The target is a bacterial N-acetyltransferase of the GNAT family, with this sequence: MREGPPQEEQAAADAPALETRVDQRLCYSLSFFARGELVGRAQLHFHDQRTVDIVDLFVVPERRGRGLGKAILRHCLTVARTLGARVVTAHTAPANRPAYRLFLSLGFRPCQEEHHLELDLDRI

The binder is a nanobody, and its starting sequence is: EVQLVESGGGVVQPGGSLRLSCVASRITISNNVMAWYRQTPGNQRDWLATIFSDGDTYYADSVKGRFTVSRDNAKNTVYLQMNSLRPEDTALYYCRDYDDGYWGQGTLVTVSS

Co-folded model of the target and the binder:
Amino acid sequence: MREGPPQEEQAAADAPALETRVDQRLCYSLSFFARGELVGRAQLHFHDQRTVDIVDLFVVPERRGRGLGKAILRHCLTVARTLGARVVTAHTAPANRPAYRLFLSLGFRPCQEEHHLELDLDRI
Amino acid sequence: EVQLVESGGGVVQPGGSLRLSCVASRITISNNVMAWYRQTPGNQRDWLATIFSDGDTYYADSVKGRFTVSRDNAKNTVYLQMNSLRPEDTALYYCRDYDDGYWGQGTLVTVSS
């Protein structure tokens, strides 16, 4: 008489109870055109009505290094302000020197947390 | 082991100056993005300045015009020149290697009469 290990039955009973919290966030996709041609994209992800994260900021490869990234980011900030944001966040590694330099040039402040930058729109 | 060692902190009167140094060992920082932060008790570290390997610099508004970050790659060192110091500049000052994620242990600056 040999029974299966009781651990199989108790493994499911020992699993922690899971809580699920579901949040909805507004996401705005921005496409930027010069003379009818796409030159870049970005997304604005609202965490709440006042805080927006800029993600997936993109300049088409053939237009990089010519100031378009700064212009696109400025437009993102204008759209964010119009939509009611007060704080804009971004995340990029310092090894991504073009993106990091770009955010600093527009007044983003690096946070203590790795890769996190923040701009208070009321201060510009 | 890699170390960033800050030095040059001390007690200074309002309006005074101090120069902080951050010397790296067991890592070469000449191609790295380096930064200075400061921390007061009960708060997170606040960013002050960033210096890129090409010498470009960026400053927080609270210190712009008073603090200057610089580097000497031959000495594997980053500096923070602090002028026109105020009591609110009293803090523990940290050097950071952004590329590799290292922090120094900090050097204390006290500005009081």

The site covers a target helix bearing Arg97, Tyr100, Arg101, Leu104 and Ser105, together with loop residues around Pro94 and from Phe108 to Glu114. Numbering runs sequentially along each chain and follows no antibody scheme. Every structure and every effect on binding described here is computed, not measured.

The first trial changes the starting binder's aspartate 56 to tyrosine. This CDR2 aspartate forms a salt bridge with the target's Arg101. The predicted binding outcome, with the starting design as the point of comparison, is a large loss. The variant has no dependable pose, probably because a bulky neutral ring cannot replace the carboxylate as a partner for arginine. The starting design remains the running best.

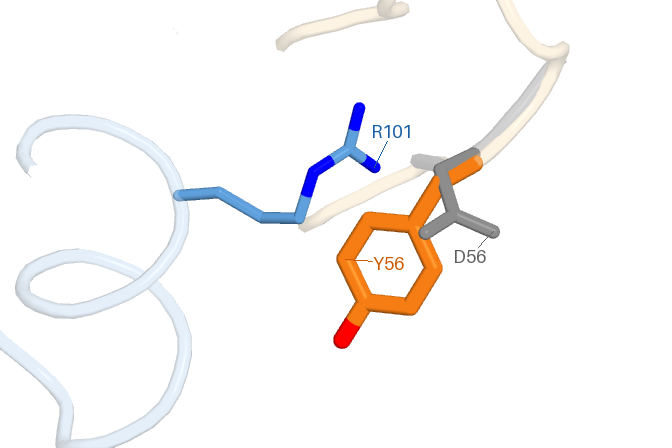
Aspartate 56 to tyrosine near the target's Arg101, overlaid on the earlier pose, with the old side chain gray, the new one orange and target residues blue. Each close-up shows one of several predicted models, with close polar atoms joined by dashes; some don't hold up in repeat predictions, and the text doesn't count them.

Trial 2 changes phenylalanine 52 to isoleucine. The CDR2 phenylalanine rests against the target's Tyr100, Arg101 and Leu104. The variant's predicted affinity is far lower than that of the running best, and its position on the target becomes uncertain. Isoleucine is also hydrophobic, so the loss suggests that the size and flat shape of the ring matter.

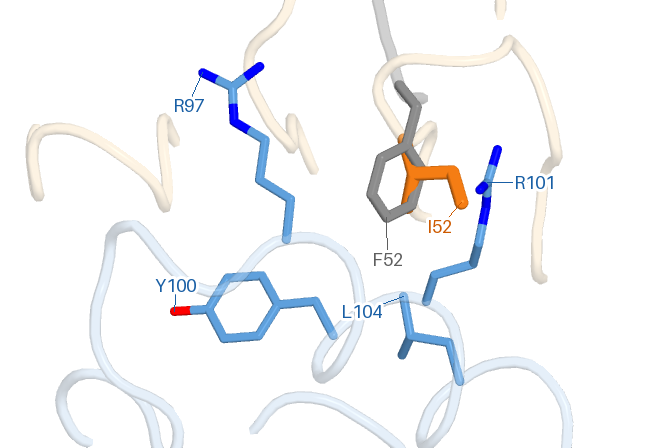
Phenylalanine 52 to isoleucine, with the target's Arg97, Tyr100, Arg101 and Leu104.

Trial 3 combines phenylalanine 52 to tyrosine, tyrosine 58 to glutamate and tyrosine 98 to aspartate. Beside Phe52 in CDR2, Tyr58 lies against the target's Arg101, Leu104 and Ser105, while Tyr98 in CDR3 meets the target's Pro94 and Tyr100. With these changes, the binder's modelled hold loosens greatly, and no reliable arrangement emerges. Replacing two rings with acids plausibly removes much of the packing, but no single change can be blamed.

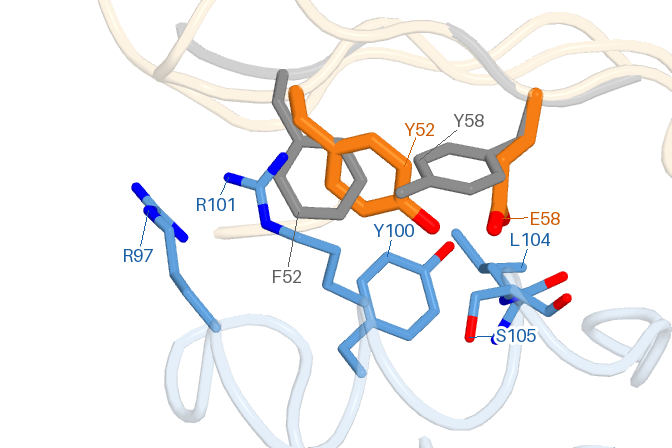
Phenylalanine 52 to tyrosine and tyrosine 58 to glutamate, overlaid on the earlier pose, with the target's Tyr100, Arg101, Leu104 and Ser105.

Trial 4 changes phenylalanine 52 to leucine, again at the contact with the target's Tyr100, Arg101 and Leu104. This renders the binder much less potent in predicted binding, with no settled pose. Leucine branches farther from the backbone than isoleucine, yet it apparently covers this stretch of helix no better.

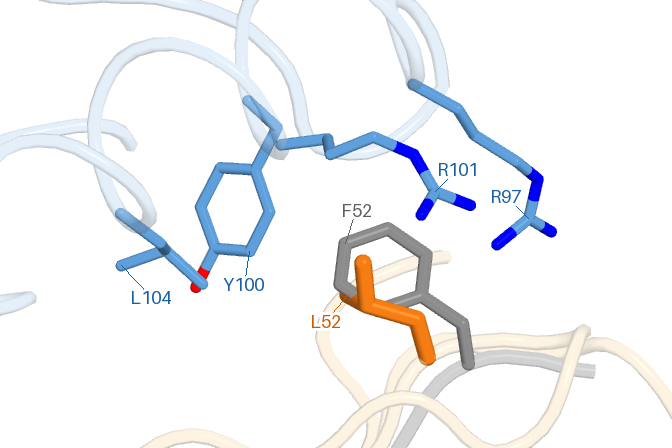
Phenylalanine 52 to leucine, with the target's Arg97, Tyr100, Arg101 and Leu104.

Trial 5 changes aspartate 54 to glutamine in CDR2, and aspartate 99 to tryptophan and glycine 101 to arginine in CDR3. The aspartates form salt bridges with the target's Arg101 and Arg97, respectively, and the glycine grazes its Glu114. The computed outcome against the running best is a large loss, and the variant cannot be placed with confidence. Giving up both charge pairs is a likely cause, though the added bulk may contribute.

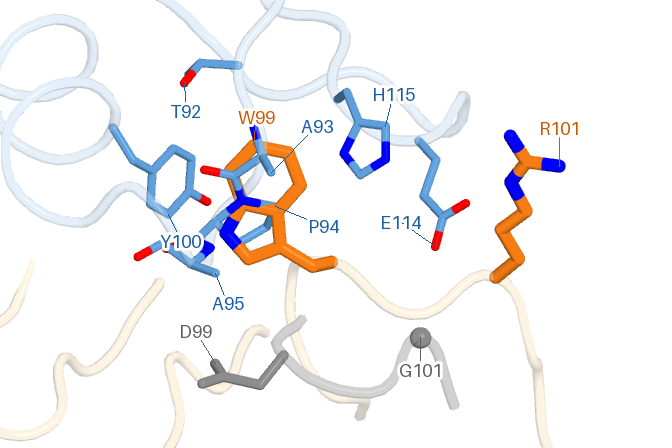
Aspartate 99 to tryptophan and glycine 101 to arginine, overlaid on the earlier pose, with target residues including Pro94, Tyr100, Glu114 and His115.

Trial 6 changes glycine 101 to tyrosine, where the binder only brushes the target's Glu114. Predicted affinity is about the same as that of the running best. The tyrosine lies against the target's Glu114 and His115 and hydrogen bonds to the latter. The binder's Phe52 and Arg96 also gain contacts, but its Val33, Trp47 and Thr50 each lose one with the target helix. These shifts may cancel out, and the starting design is retained.

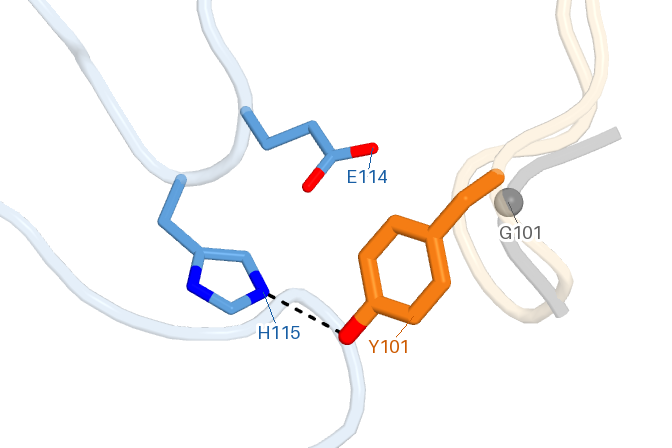
Glycine 101 to tyrosine, with the target's Glu114 and His115.

Trial 7 changes tyrosine 98 to arginine, replacing the ring that meets the target's Pro94 and Tyr100. The binder's predicted hold tightens. Arginine keeps the Pro94 contact and hydrogen bonds to the target's Tyr100. The binder's Tyr37 and Arg96 gain hydrogen bonds to the target backbone at Pro110 and Gln112, and its Phe52 reaches the target's Arg97, although Val33, Trp47 and Thr50 each give up a contact. Arginine may suit this spot because it offers both a stem for packing and a tip that donates hydrogen bonds. This variant becomes the running best.

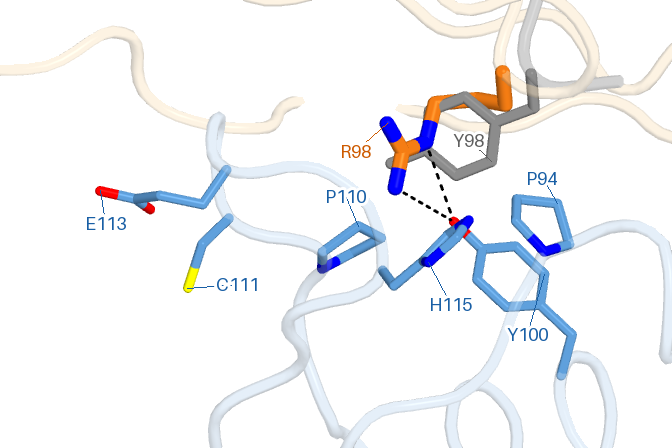
Tyrosine 98 to arginine, with target residues including Pro94, Tyr100, Cys111 and Glu113.

Trial 8 combines tyrosine 58 to glutamate, arginine 98 to tyrosine and aspartate 99 to leucine. Tyr58 covers the target's Leu104 and Ser105, Arg98 engages its Pro94 and Tyr100, and Asp99 pairs with its Arg97. The combination makes the binder far less potent in modelled binding and leaves its pose unresolved. It undoes the previous gain while removing a ring and a salt bridge, and these effects cannot be separated.

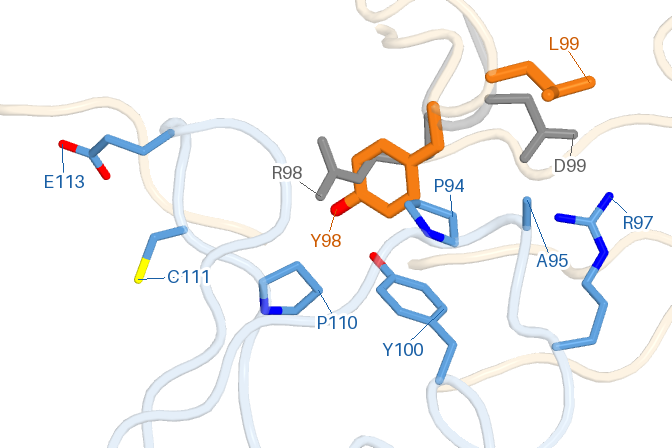
Arginine 98 to tyrosine and aspartate 99 to leucine, overlaid on the earlier pose, with target residues including Pro94, Arg97 and Tyr100.

Trial 9 changes glycine 101 to threonine, at the glancing contact with the target's Glu114. The predicted outcome against the running best is a large loss. Threonine makes fuller contact with Glu114, while the binder's Tyr37 loses its hydrogen bond to the backbone of the target's Pro110. The contacts do not explain so large a drop. Size alone is an unlikely cause, since tyrosine is tolerated here, albeit in the design without Arg98.

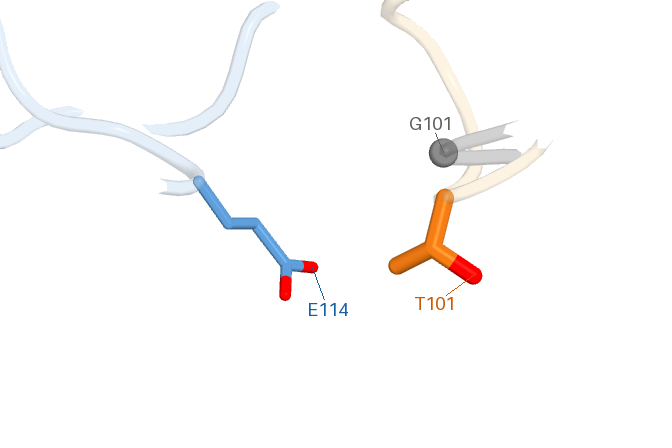
Glycine 101 to threonine, with the target's Glu114.

Trial 10 changes asparagine 31 to aspartate and asparagine 32 to lysine in CDR1, along with aspartate 54 to glutamate. The backbone of Asn31 hydrogen bonds to the target's Arg97, Asn32 just reaches the same residue, and Asp54 pairs with the target's Arg101. The variant's predicted affinity is higher than that of the running best. All three contacts persist, so they offer no clear explanation. Extra negative charge near Arg97 or a longer reach toward Arg101 might help, but neither is tested alone. All three changes are carried forward.

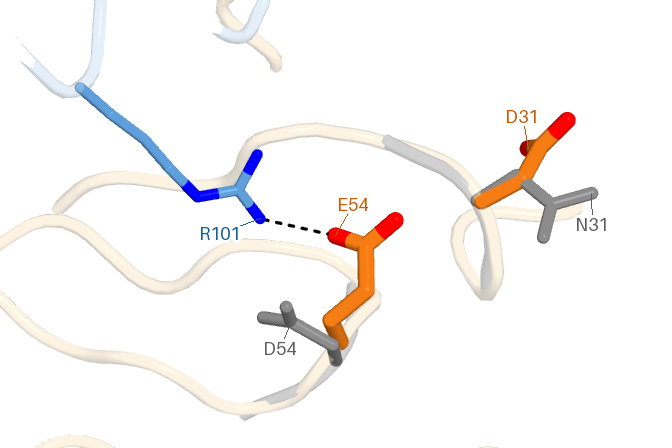
Asparagine 31 to aspartate and aspartate 54 to glutamate, with the target's Arg101.

Trial 11 changes phenylalanine 52 to tryptophan. The phenylalanine now touches the target's Arg97, Tyr100, Arg101 and Leu104. With tryptophan, the computed hold loosens greatly and no trustworthy pose remains. Since a larger ring fares as poorly as the smaller aliphatic side chains, the space appears closely matched to phenylalanine.

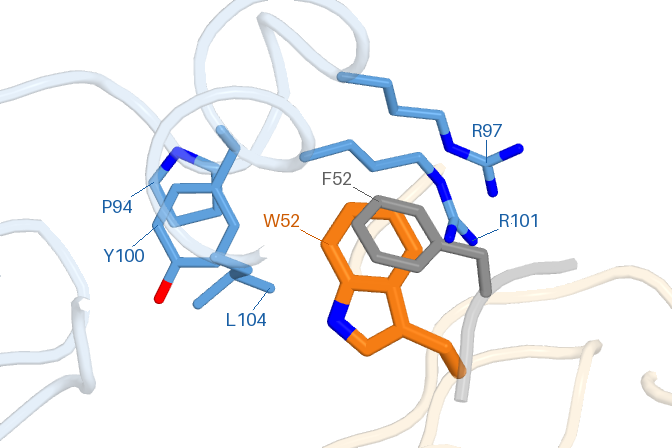
Phenylalanine 52 to tryptophan, with the target's Pro94, Arg97, Tyr100, Arg101 and Leu104.

Trial 12 changes tyrosine 58 to arginine, replacing the ring that lies over the target's Arg101, Leu104 and Ser105. This renders the binder much less potent in predicted binding, and its placement is uncertain. Arginine probably covers Leu104 less well, and it brings positive charge close to the target's Arg101.

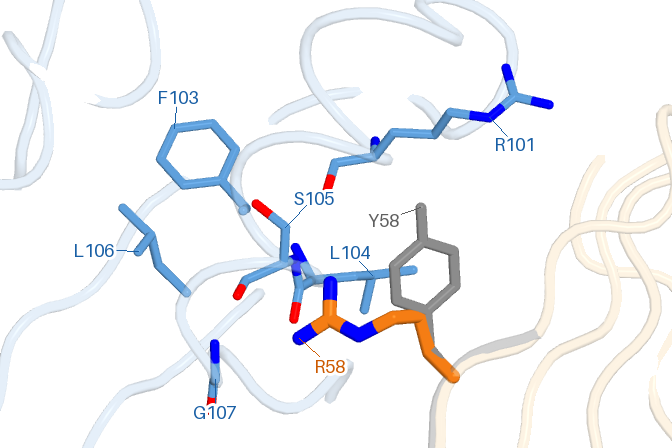
Tyrosine 58 to arginine, overlaid on the earlier pose, with target residues including Arg101, Leu104 and Ser105.

Trial 13 combines lysine 32 to serine, glutamate 54 to aspartate and arginine 98 to phenylalanine. Lys32 skims the target's Arg97, Glu54 pairs with its Arg101, and Arg98 engages its Pro94 and Tyr100. The modelled outcome against the running best is a large loss. Serine makes no lasting contact, aspartate keeps the salt bridge, and phenylalanine lies against the target's Pro94, Tyr100 and Pro110 without a hydrogen bond. In the binder's framework, Tyr37 loses its bond to the target's Pro110, and Gln44 and Trp103 lose contact with the target's Gln112. A weaker grip on this loop may be responsible, though no change is isolated.

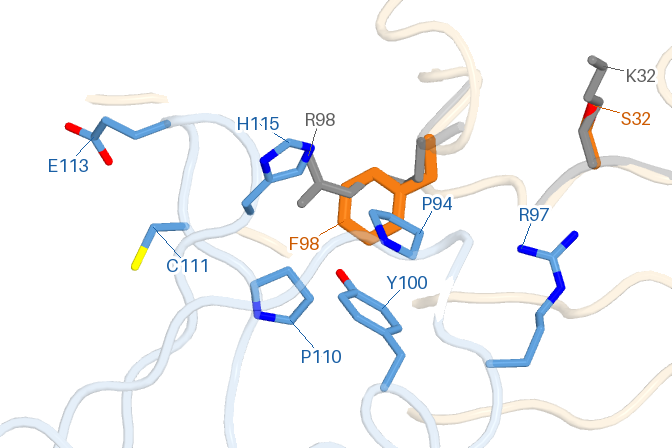
Arginine 98 to phenylalanine and lysine 32 to serine, with target residues including Pro94, Arg97, Tyr100 and Pro110.

Trial 14 changes serine 30 to arginine, at a CDR1 position with no persistent target contact. Predicted affinity is about the same as that of the running best. The arginine also stays clear of the target, which likely explains the result, and it is not kept.

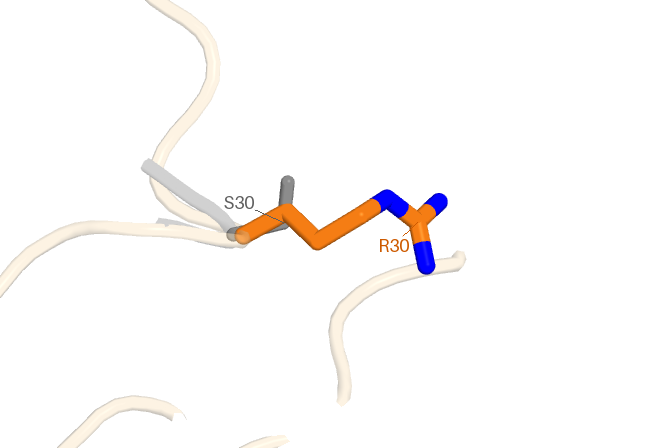
Serine 30 to arginine, with no target residue near enough to be drawn.

Trial 15 changes tyrosine 58 to phenylalanine, removing the hydroxyl from the ring that meets the target's Arg101, Leu104 and Ser105. The binder's predicted hold is essentially unchanged. Phenylalanine still covers Leu104 and Ser105, although the Arg101 contact lapses and the binder's Trp47 no longer touches Leu104. Taken with the arginine result, this suggests that the ring matters more than its hydroxyl. The running best keeps its tyrosine.

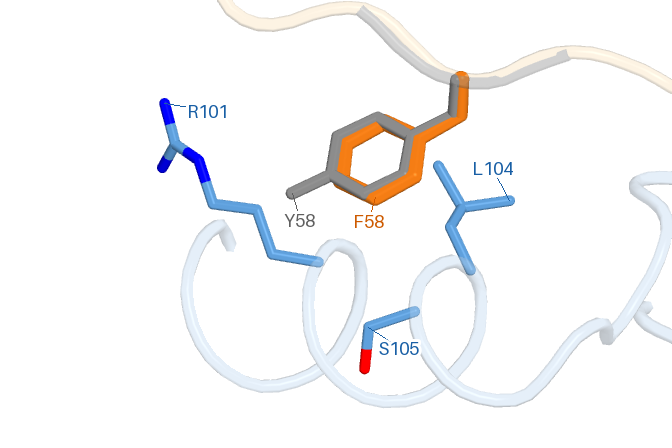
Tyrosine 58 to phenylalanine, with the target's Arg101, Leu104 and Ser105.

Trial 16 changes arginine 96 to serine. This CDR3 arginine hydrogen bonds to the backbone of the target's Gln112. The change renders the binder more potent in predicted binding. Serine has no steady contact of its own, but the binder's Arg98 takes up a bond to the Gln112 backbone and reaches the target's Glu114, while the binder's Tyr37 settles against the target's Cys111. Removing one of two nearby arginines may relieve crowding or repulsion and let the other fit the loop better. The change is kept.

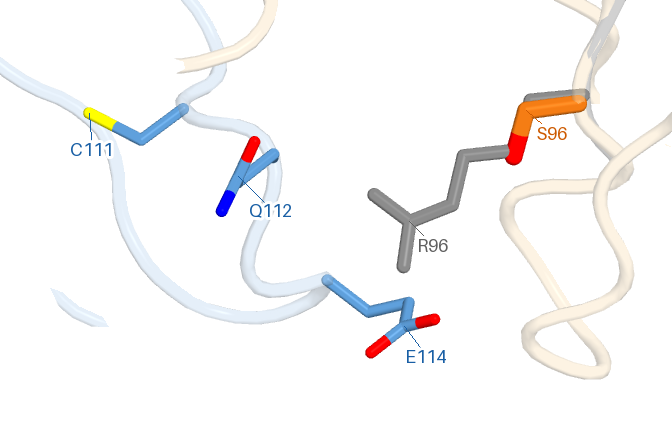
Arginine 96 to serine, with the target's Cys111, Gln112 and Glu114.

This variant is the best design overall, with a confidently modelled interface and far better predicted binding than the start. It carries Asp31, Lys32, Glu54, Ser96 and Arg98, and its sequence is: EVQLVESGGGVVQPGGSLRLSCVASRITISDKVMAWYRQTPGNQRDWLATIFSEGDTYYADSVKGRFTVSRDNAKNTVYLQMNSLRPEDTALYYCSDRDDGYWGQGTLVTVSS

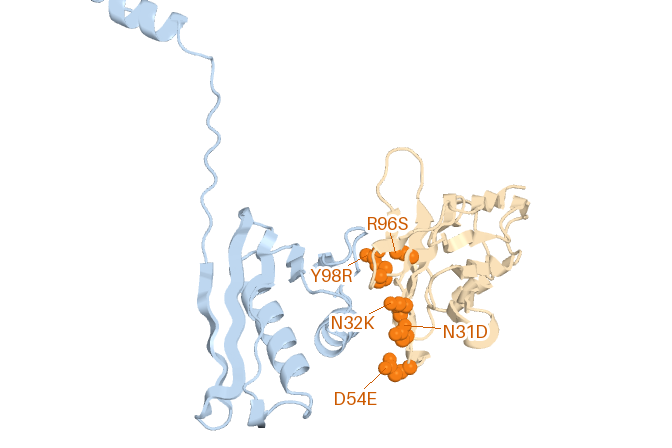
The whole final complex, with the target pale blue, the binder pale orange and side chains that differ from the start as orange spheres.

Along the target helix, the predictions favor aromatic rings flanked by acids. Binder position 52 needs phenylalanine against the target's Arg97, Tyr100, Arg101 and Leu104, while position 58 accepts tyrosine or phenylalanine over Leu104 and Ser105. Acids at binder positions 54 and 56 pair with the target's Arg101, and one at 99 pairs with its Arg97, though only the need at 56 is tested alone.

At the target loop, the predictions favor arginine at binder position 98, which ends up hydrogen bonded to the backbone from Cys111 to Glu113, with a small serine at 96. The binder's framework residues Tyr37, Gln44, Arg45, Asp46, Trp47 and Trp103 also meet this loop, but are never varied. The predictions argue against smaller or larger side chains at binder position 52, charge in place of the ring at 58, loss of the acids and threonine at 101. Added contacts alone do not reliably improve predicted binding.